The binder in this run covered two neighbouring surfaces of an HTH arsR-type domain-containing protein from Alkaliphilus metalliredigens: an exposed strand with the loop leading into it, and a helical face where hydrophobic side chains lie among charged ones. All structures and binding outcomes described here came from computational prediction, not from experiment.

Target sequence: MSLIVETGDFVNVEIYIEMPESYSNLTEQEKITILYMKDNDGKVTTKEVMKILDIKDRRGRKILKDMVDKRLINVRGQGRSTYYVLKH

Starting binder sequence: EFNLYLLRFTFPNPRRPGVRVTVRVFYDASRGRILRMIIEEPGRPLRAVPPGVPARSVEEIARRAREVVAQ

Co-folded model of the target and the binder:
Amino acid sequence: MSLIVETGDFVNVEIYIEMPESYSNLTEQEKITILYMKDNDGKVTTKEVMKILDIKDRRGRKILKDMVDKRLINVRGQGRSTYYVLKH
Amino acid sequence: EFNLYLLRFTFPNPRRPGVRVTVRVFYDASRGRILRMIIEEPGRPLRAVPPGVPARSVEEIARRAREVVAQ
């Protein structure tokens, strides 16, 4: 579901993404990451996680690894082109 | 139940004619607080704004997002 809000001159398009109840056991950081991915073509990189969560590389990698272990996301690409995609 | 929302706004950058800035707002509806704003501007890295700002309506959220772009 999405919501469009116009708040003046060239302000356009707002997208609202509600977290399903099935995600209630996720941490706040995992929820933010999933919501970002849903608005980013289902994808995210470690660098993006570092920026959106304001965290360092090691912590970002751990969050993403934990999300892979929880089967929320899958790893794609190789080496420097590694990225993560929403599962289904 | 706790609900976390993503709202996406697009504003013109008042300091760069023709440039539009996208602000993604992560909002905790149960507490009425903006958790995080992520600013995406062409030619610049993603920028995160620190959490904790209260907002009780979509209009307030949009106003806060516009303020960040104006800075």
């Amino acid at each position: 579901m999405s919501l469009i809000v116009e708040t003046g001159d060239f302000v356009n398009v707002e997208i609202y993404i509600e977290m399903p109840e099935s995600y209630s056991n996720l941490t706040e950081q995992e929820k933010i990451t999933i919501l970002y991915m849903k608005d980013n073509d289902g994808k995210v990189t470690t660098k993006e996680v570092m920026k959106i969560l304001d965290i360092k590389d090691r912590r970002g990698r751990k969050i993403l690894k934990d999300m892979v272990d929880k089967r929320l996301i899958n790893v794609r690409g190789q080496g420097r082109s590694t990225y993560y995609v929403l599962k289904h | 139940e706790f609900n976390l929302y993503l709202l996406r706004f697009t504003f013109p950058n008042p300091r760069r004619p023709g440039v539009r800035v996208t602000v993604r707002v992560f909002y905790d509806a149960s507490r009425g607080r903006i958790l995080r704003m992520i600013i995406e501007e062409p030619g610049r890295p993603l920028r995160a704004v620190p959490p904790g700002v209260p907002a009780r309506s979509v209009e307030e959220i949009a106003r806060r997002a516009r303020e960040v772009v104006a800075q």

At the start, the binder's first strand ran beside the target's strand around E14 to E18. Its second strand faced the target's I32, L35, Y36 and D39, and its third reached the target's E28, I52 and L53. Each mutant was built on the best design so far and compared with it.

The first mutant combined E1Y and L4I. Binder E1 had no steady target contact, while L4 rested on the target's K31 and L35. Predicted binding was unchanged, and the starting design was retained. Y1 only grazed target K31, and I4 kept both of leucine's partners, suggesting that either aliphatic shape could fill this spot.

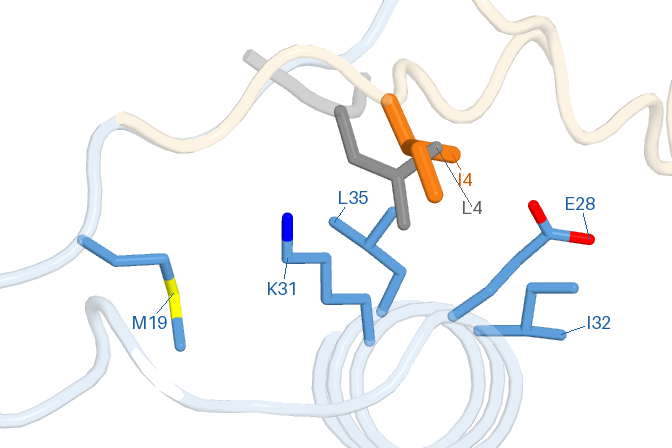
The L4I edit near target K31, I32 and L35, with the old side chain in gray, the new one in orange and target residues in blue. Dashes in these pictures mark polar contacts in a single prediction; the discussion ignores those that don't recur across predictions.

F26Q replaced a second-strand ring that lay across the target's I32, L35 and Y36. The edit was predicted to be harmful and was dropped. Glutamine still touched target I32 and L35 and hydrogen-bonded to the I32 backbone, but it lost Y36. A polar amide was probably a poor substitute for a broad nonpolar ring on this patch.

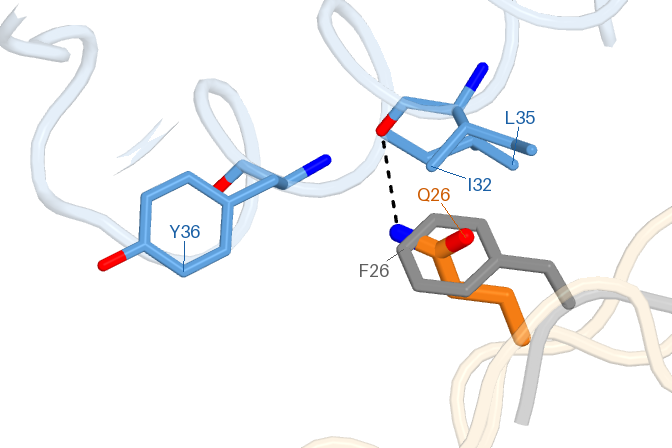
F26Q with target I32, L35 and Y36.

L35F altered the binder's own L35, which leaned on target E28 from the third strand. Predicted binding was reduced, so leucine stayed. The ring kept E28 and also reached target I32. The added contact does not explain the loss, though the ring may have been too bulky here.

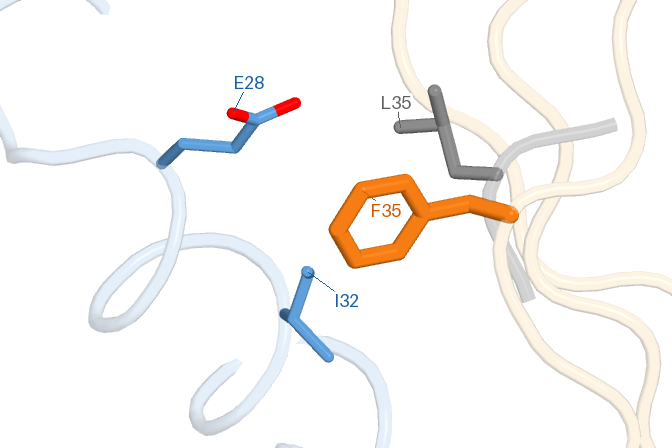
L35F beside target E28 and I32.

In the first strand, L6N changed a leucine that sat against the target's L35 and D39. This was predicted to be very harmful and was discarded. The mutant could not be placed on the target with confidence. Asparagine is close to leucine in size but polar, so the likely cost was the loss of hydrophobic packing.

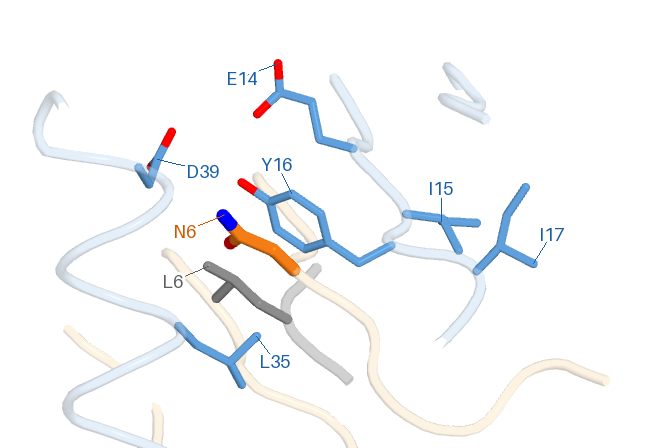
L6N with target E14 to I17, L35 and D39.

R24F exchanged a second-strand arginine that lay against target Y36 and formed a salt bridge with target D39. Predicted binding fell sharply, and arginine was kept. Phenylalanine merely brushed D39 and did not take over the Y36 contact. Arginine probably suited the site because it offered both a long stem for the ring and a positive tip for the carboxylate.

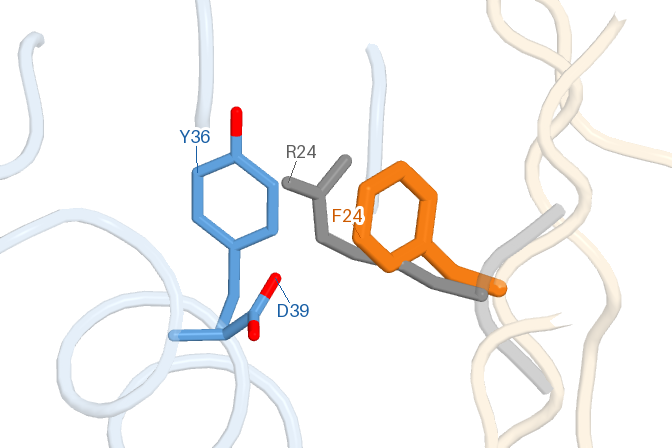
R24F opposite target Y36 and D39.

P12R changed the proline at the end of the first strand, which touched target F10. The edit was predicted to be harmless but brought no gain, and it was not adopted. Arginine found no steady partner, while binder L6 and F9 picked up target Y16 and V11, respectively. The proline contact seemed dispensable, or these additions offset its loss.

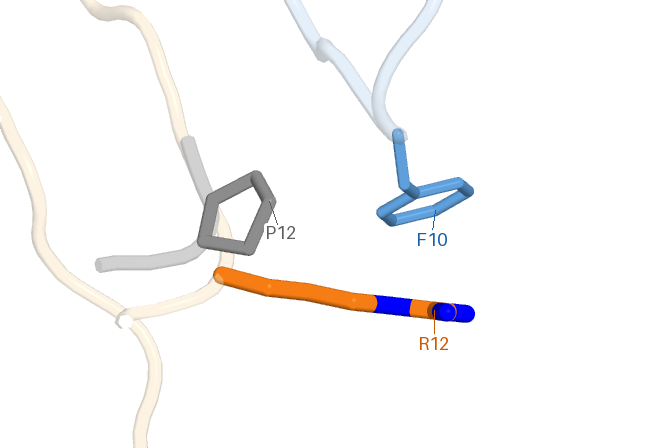
P12R near target F10.

R36F replaced a third-strand arginine that rested on target L53 and hydrogen-bonded to the backbone of I52 and L53. Predicted binding was greatly reduced, and the edit was set aside. No reliable binding arrangement emerged. Backbone carbonyls near the end of a helix are good acceptors for arginine, and phenylalanine presumably could not stand in because it has no donor to offer them.

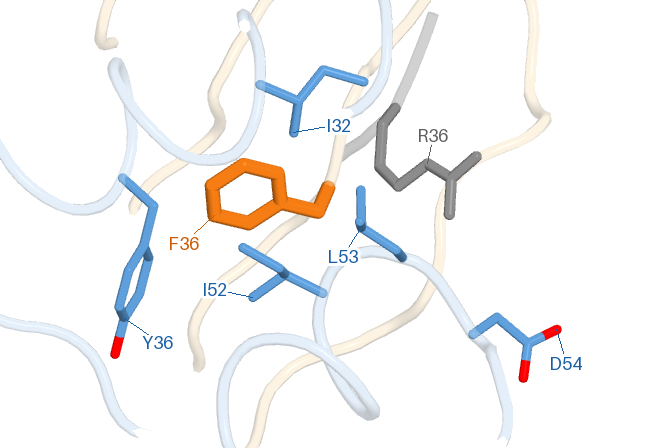
R36F with target I32, Y36 and I52 to D54.

Further along that strand, I38V trimmed one carbon from a side chain in contact with target I52. The edit was predicted to be helpful, and this mutant became the best design so far. Valine touched the same I52, so the contacts do not account for the gain. It may simply have fitted more comfortably while keeping the branched shape that suits a strand.

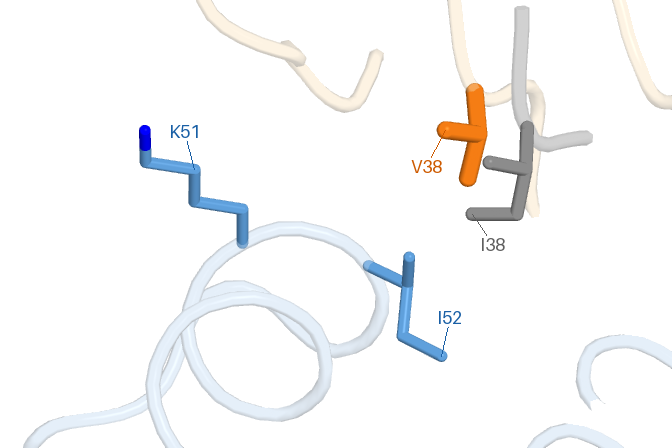
I38V beside target K51 and I52.

On the V38 background, L6F came together with R24K. Binder L6 had touched target L35 and D39, and R24 had engaged target Y36 and D39. Predicted binding was reduced, and neither edit was kept. F6 retained D39 but lost L35, while K24 preserved both the Y36 contact and the salt bridge. Binder R36 also lost its hydrogen bond to target L53. Poorer packing at position 6 was a plausible cause, but the two edits were not tested separately.

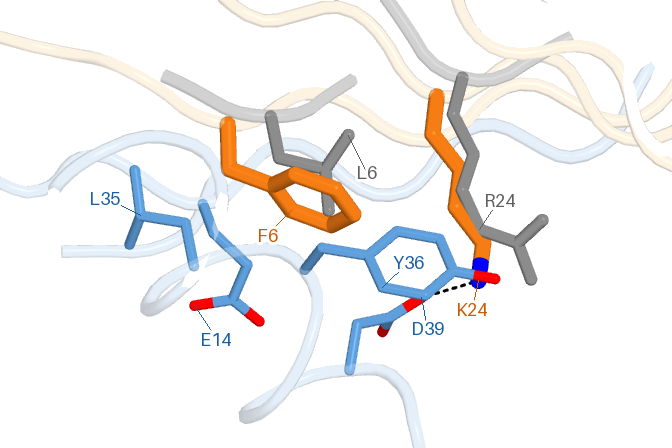
L6F and R24K with target E14, L35, Y36 and D39.

Another pair was R8L and F26G. Binder R8, in the first strand, made its own salt bridge to target D39, and F26 covered target I32, L35 and Y36. Together they were predicted to be very harmful and went no further. The binder shifted on the target, with L8 lying on target V13 and I15 and G26 scarcely reaching target L35. Binder L6 and R24 lost contacts too. Removing a charge pair and a hydrophobic anchor at once probably undid the fit, though their shares are unknown.

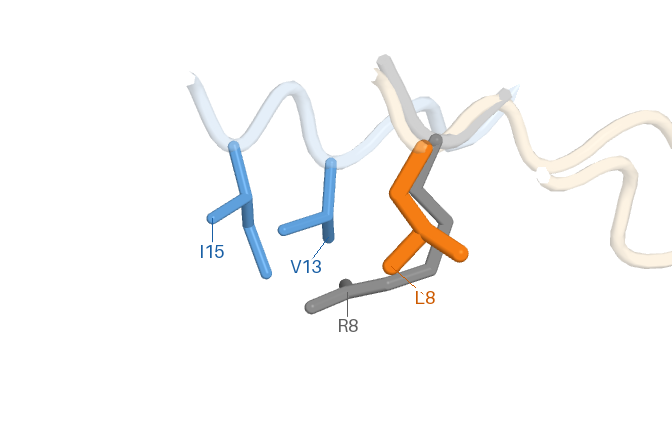
R8L near target V13 and I15, with the earlier binder superposed on the mutant's pose.

Y5R changed a first-strand tyrosine that, in the best design so far, touched target I15. Predicted binding stayed about the same, so tyrosine remained. Arginine lay on target Y16 instead, and binder R8 gained a salt bridge to target E14. This position beside the target's strand appeared able to accept either long side chain.

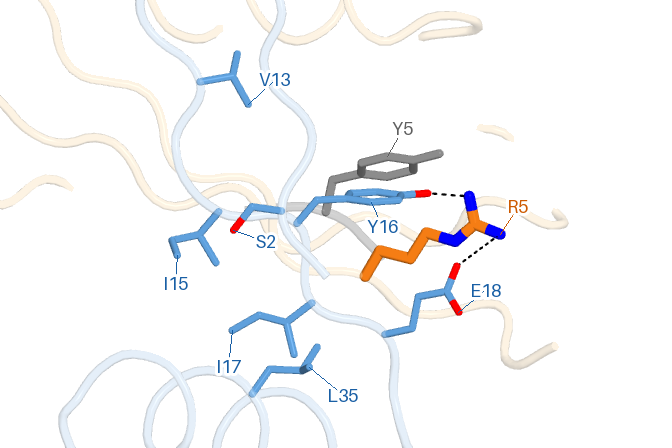
Y5R alongside target V13 and I15 to E18.

A48G removed a fourth-strand methyl group at a position that only skimmed target K51 and I52. This was predicted to be harmless, without enough benefit to be carried forward. Glycine formed a backbone hydrogen bond with target K51, and its greater flexibility may have cancelled any gain from that bond.

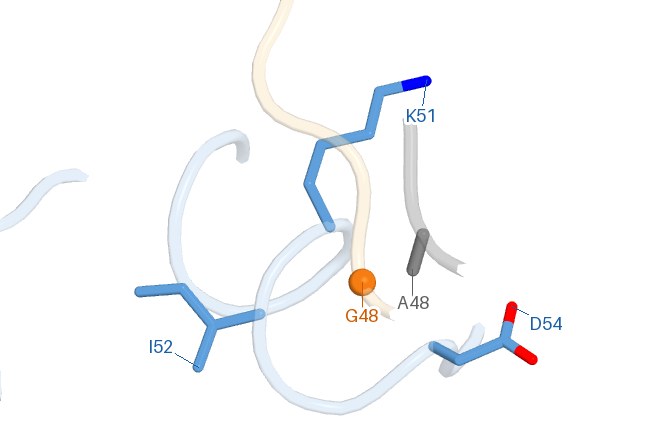
A48G near target K51, I52 and D54.

R8E and F11Y were then made together. Binder R8 was paired with target D39, whereas F11, on the same strand, had no steady partner. Predicted binding dropped steeply, and both edits were discarded. E8 placed a negative charge close to D39, Y11 just grazed target F10, and binder R24 lost target Y36. Repulsion in place of a salt bridge was the likeliest reason, although R8E was never tried alone.

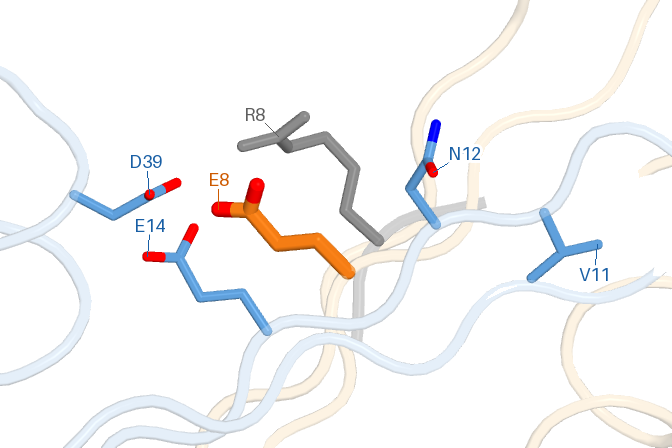
R8E with target V11, N12, E14 and D39.

R24V returned to the arginine that spanned target Y36 and D39. It was predicted to be strongly harmful and was not kept. Valine, short and uncharged, made no steady contact with the target. Taken with R24F, this suggested that hydrophobic side chains, large or small, could not replace arginine's reach and charge.

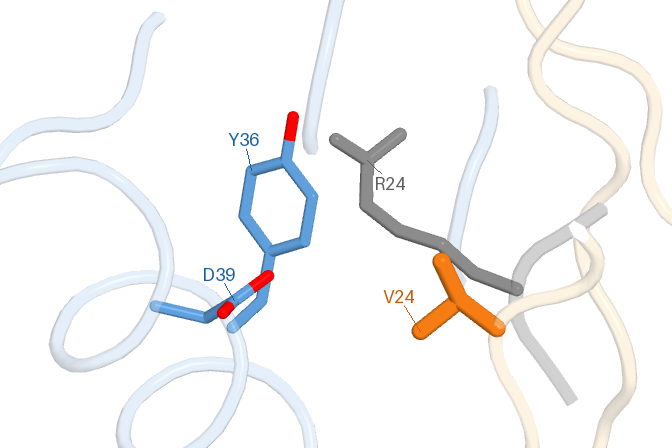
R24V opposite target Y36 and D39.

Y5R appeared again, now with L35V. Binder Y5 had touched target I15, and binder L35 had touched target E28. Predicted binding was improved, and both edits joined V38 in the best design so far. R5 formed a salt bridge with target E14, and V35 kept the E28 contact. Since Y5R alone had made little difference, the gain probably came from L35V or from the combination. A preference for less bulk at binder position 35 would also fit the L35F result.

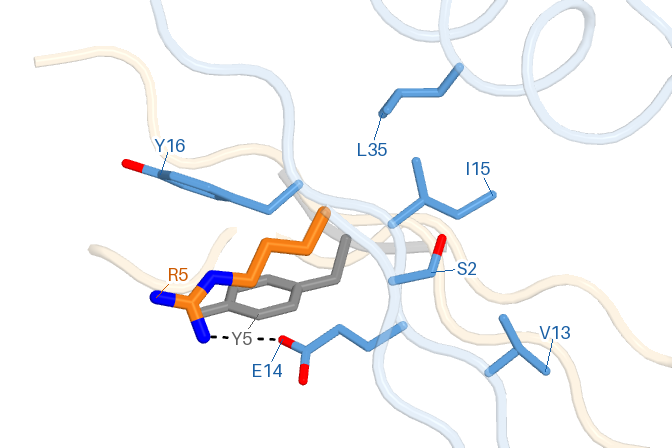
Y5R alongside target V13 to Y16.

R5P and F9W both altered the first strand, where R5 now paired with target E14 and F9 touched target N12. The pair was predicted to be very harmful and was dropped. The mutant had no well-defined position on the target. Proline lacks a backbone NH and tends to disrupt strands, while tryptophan might have crowded the target's loop, so either could have been responsible.

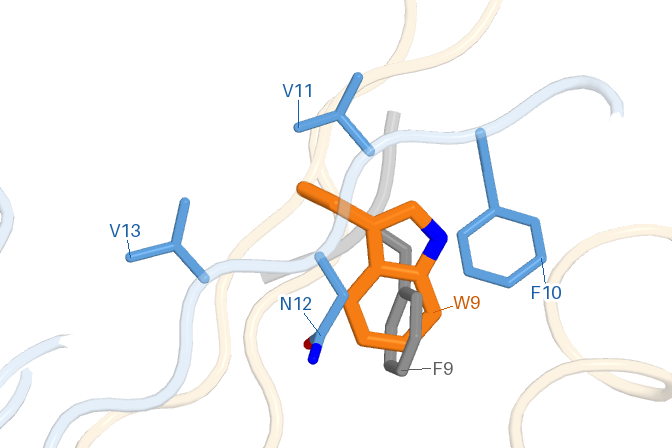
F9W near target F10 to V13, with the mutant superposed on the earlier design's pose.

F2M changed a ring in the binder's N-terminal loop that lay on target M19 and K31. The edit was predicted to be helpful and was carried forward. Methionine touched target E28 instead. Binder L4 gained a backbone hydrogen bond with target M19, and R5 hydrogen-bonded to target Y16 and lay against E18. The slimmer, more flexible side chain may have let the first strand settle closer to the target.

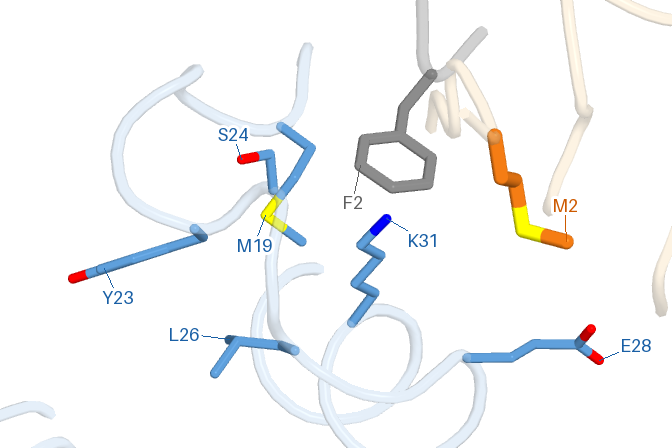
F2M with target M19, E28 and K31.

That mutant was the best design overall, carrying F2M, Y5R, L35V and I38V. Its predicted binding was greatly improved over the start, and its interface was modelled with confidence.

Final binder sequence: EMNLRLLRFTFPNPRRPGVRVTVRVFYDASRGRIVRMVIEEPGRPLRAVPPGVPARSVEEIARRAREVVAQ

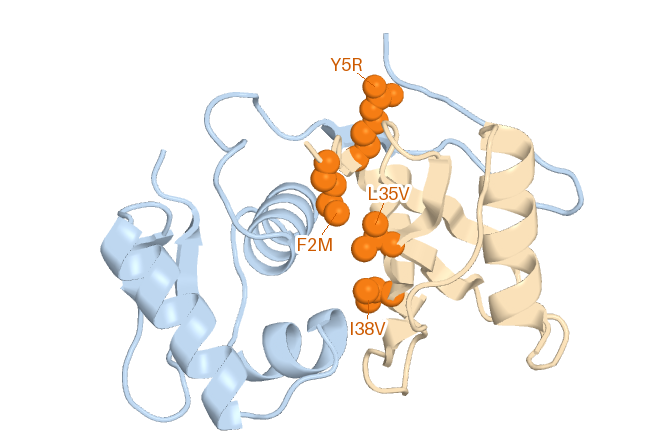
The final complex, with the target in pale blue, the binder in pale orange and the side chains that differ from the start as orange spheres.

The predictions favored a binder that paired its first strand with the target's, through backbone hydrogen bonds from binder positions 4, 6, 8 and 10 in the final model. Over the target's I32, L35 and Y36 they favored hydrophobic cover: leucine or isoleucine at binder position 4, leucine at 6 and phenylalanine at 26. Target D39 was best met by arginines at 8 and 24, and the backbone around target L53 by a hydrogen-bond donor, arginine, at 36. Toward target E28 and I52, modest side chains were preferred, with methionine at 2 and valines at 35 and 38, the valine at 35 having been tested only alongside R5. Binder positions 1, 5, 12 and 48 tolerated the substitutions E1Y, Y5R, P12R and A48G. The predictions argued against polar residues at 6 or 26, hydrophobic replacements at 24 or 36, and a ring at 35. Less directly, they also disfavored a negative charge beside target D39 and a proline in the middle of the pairing strand.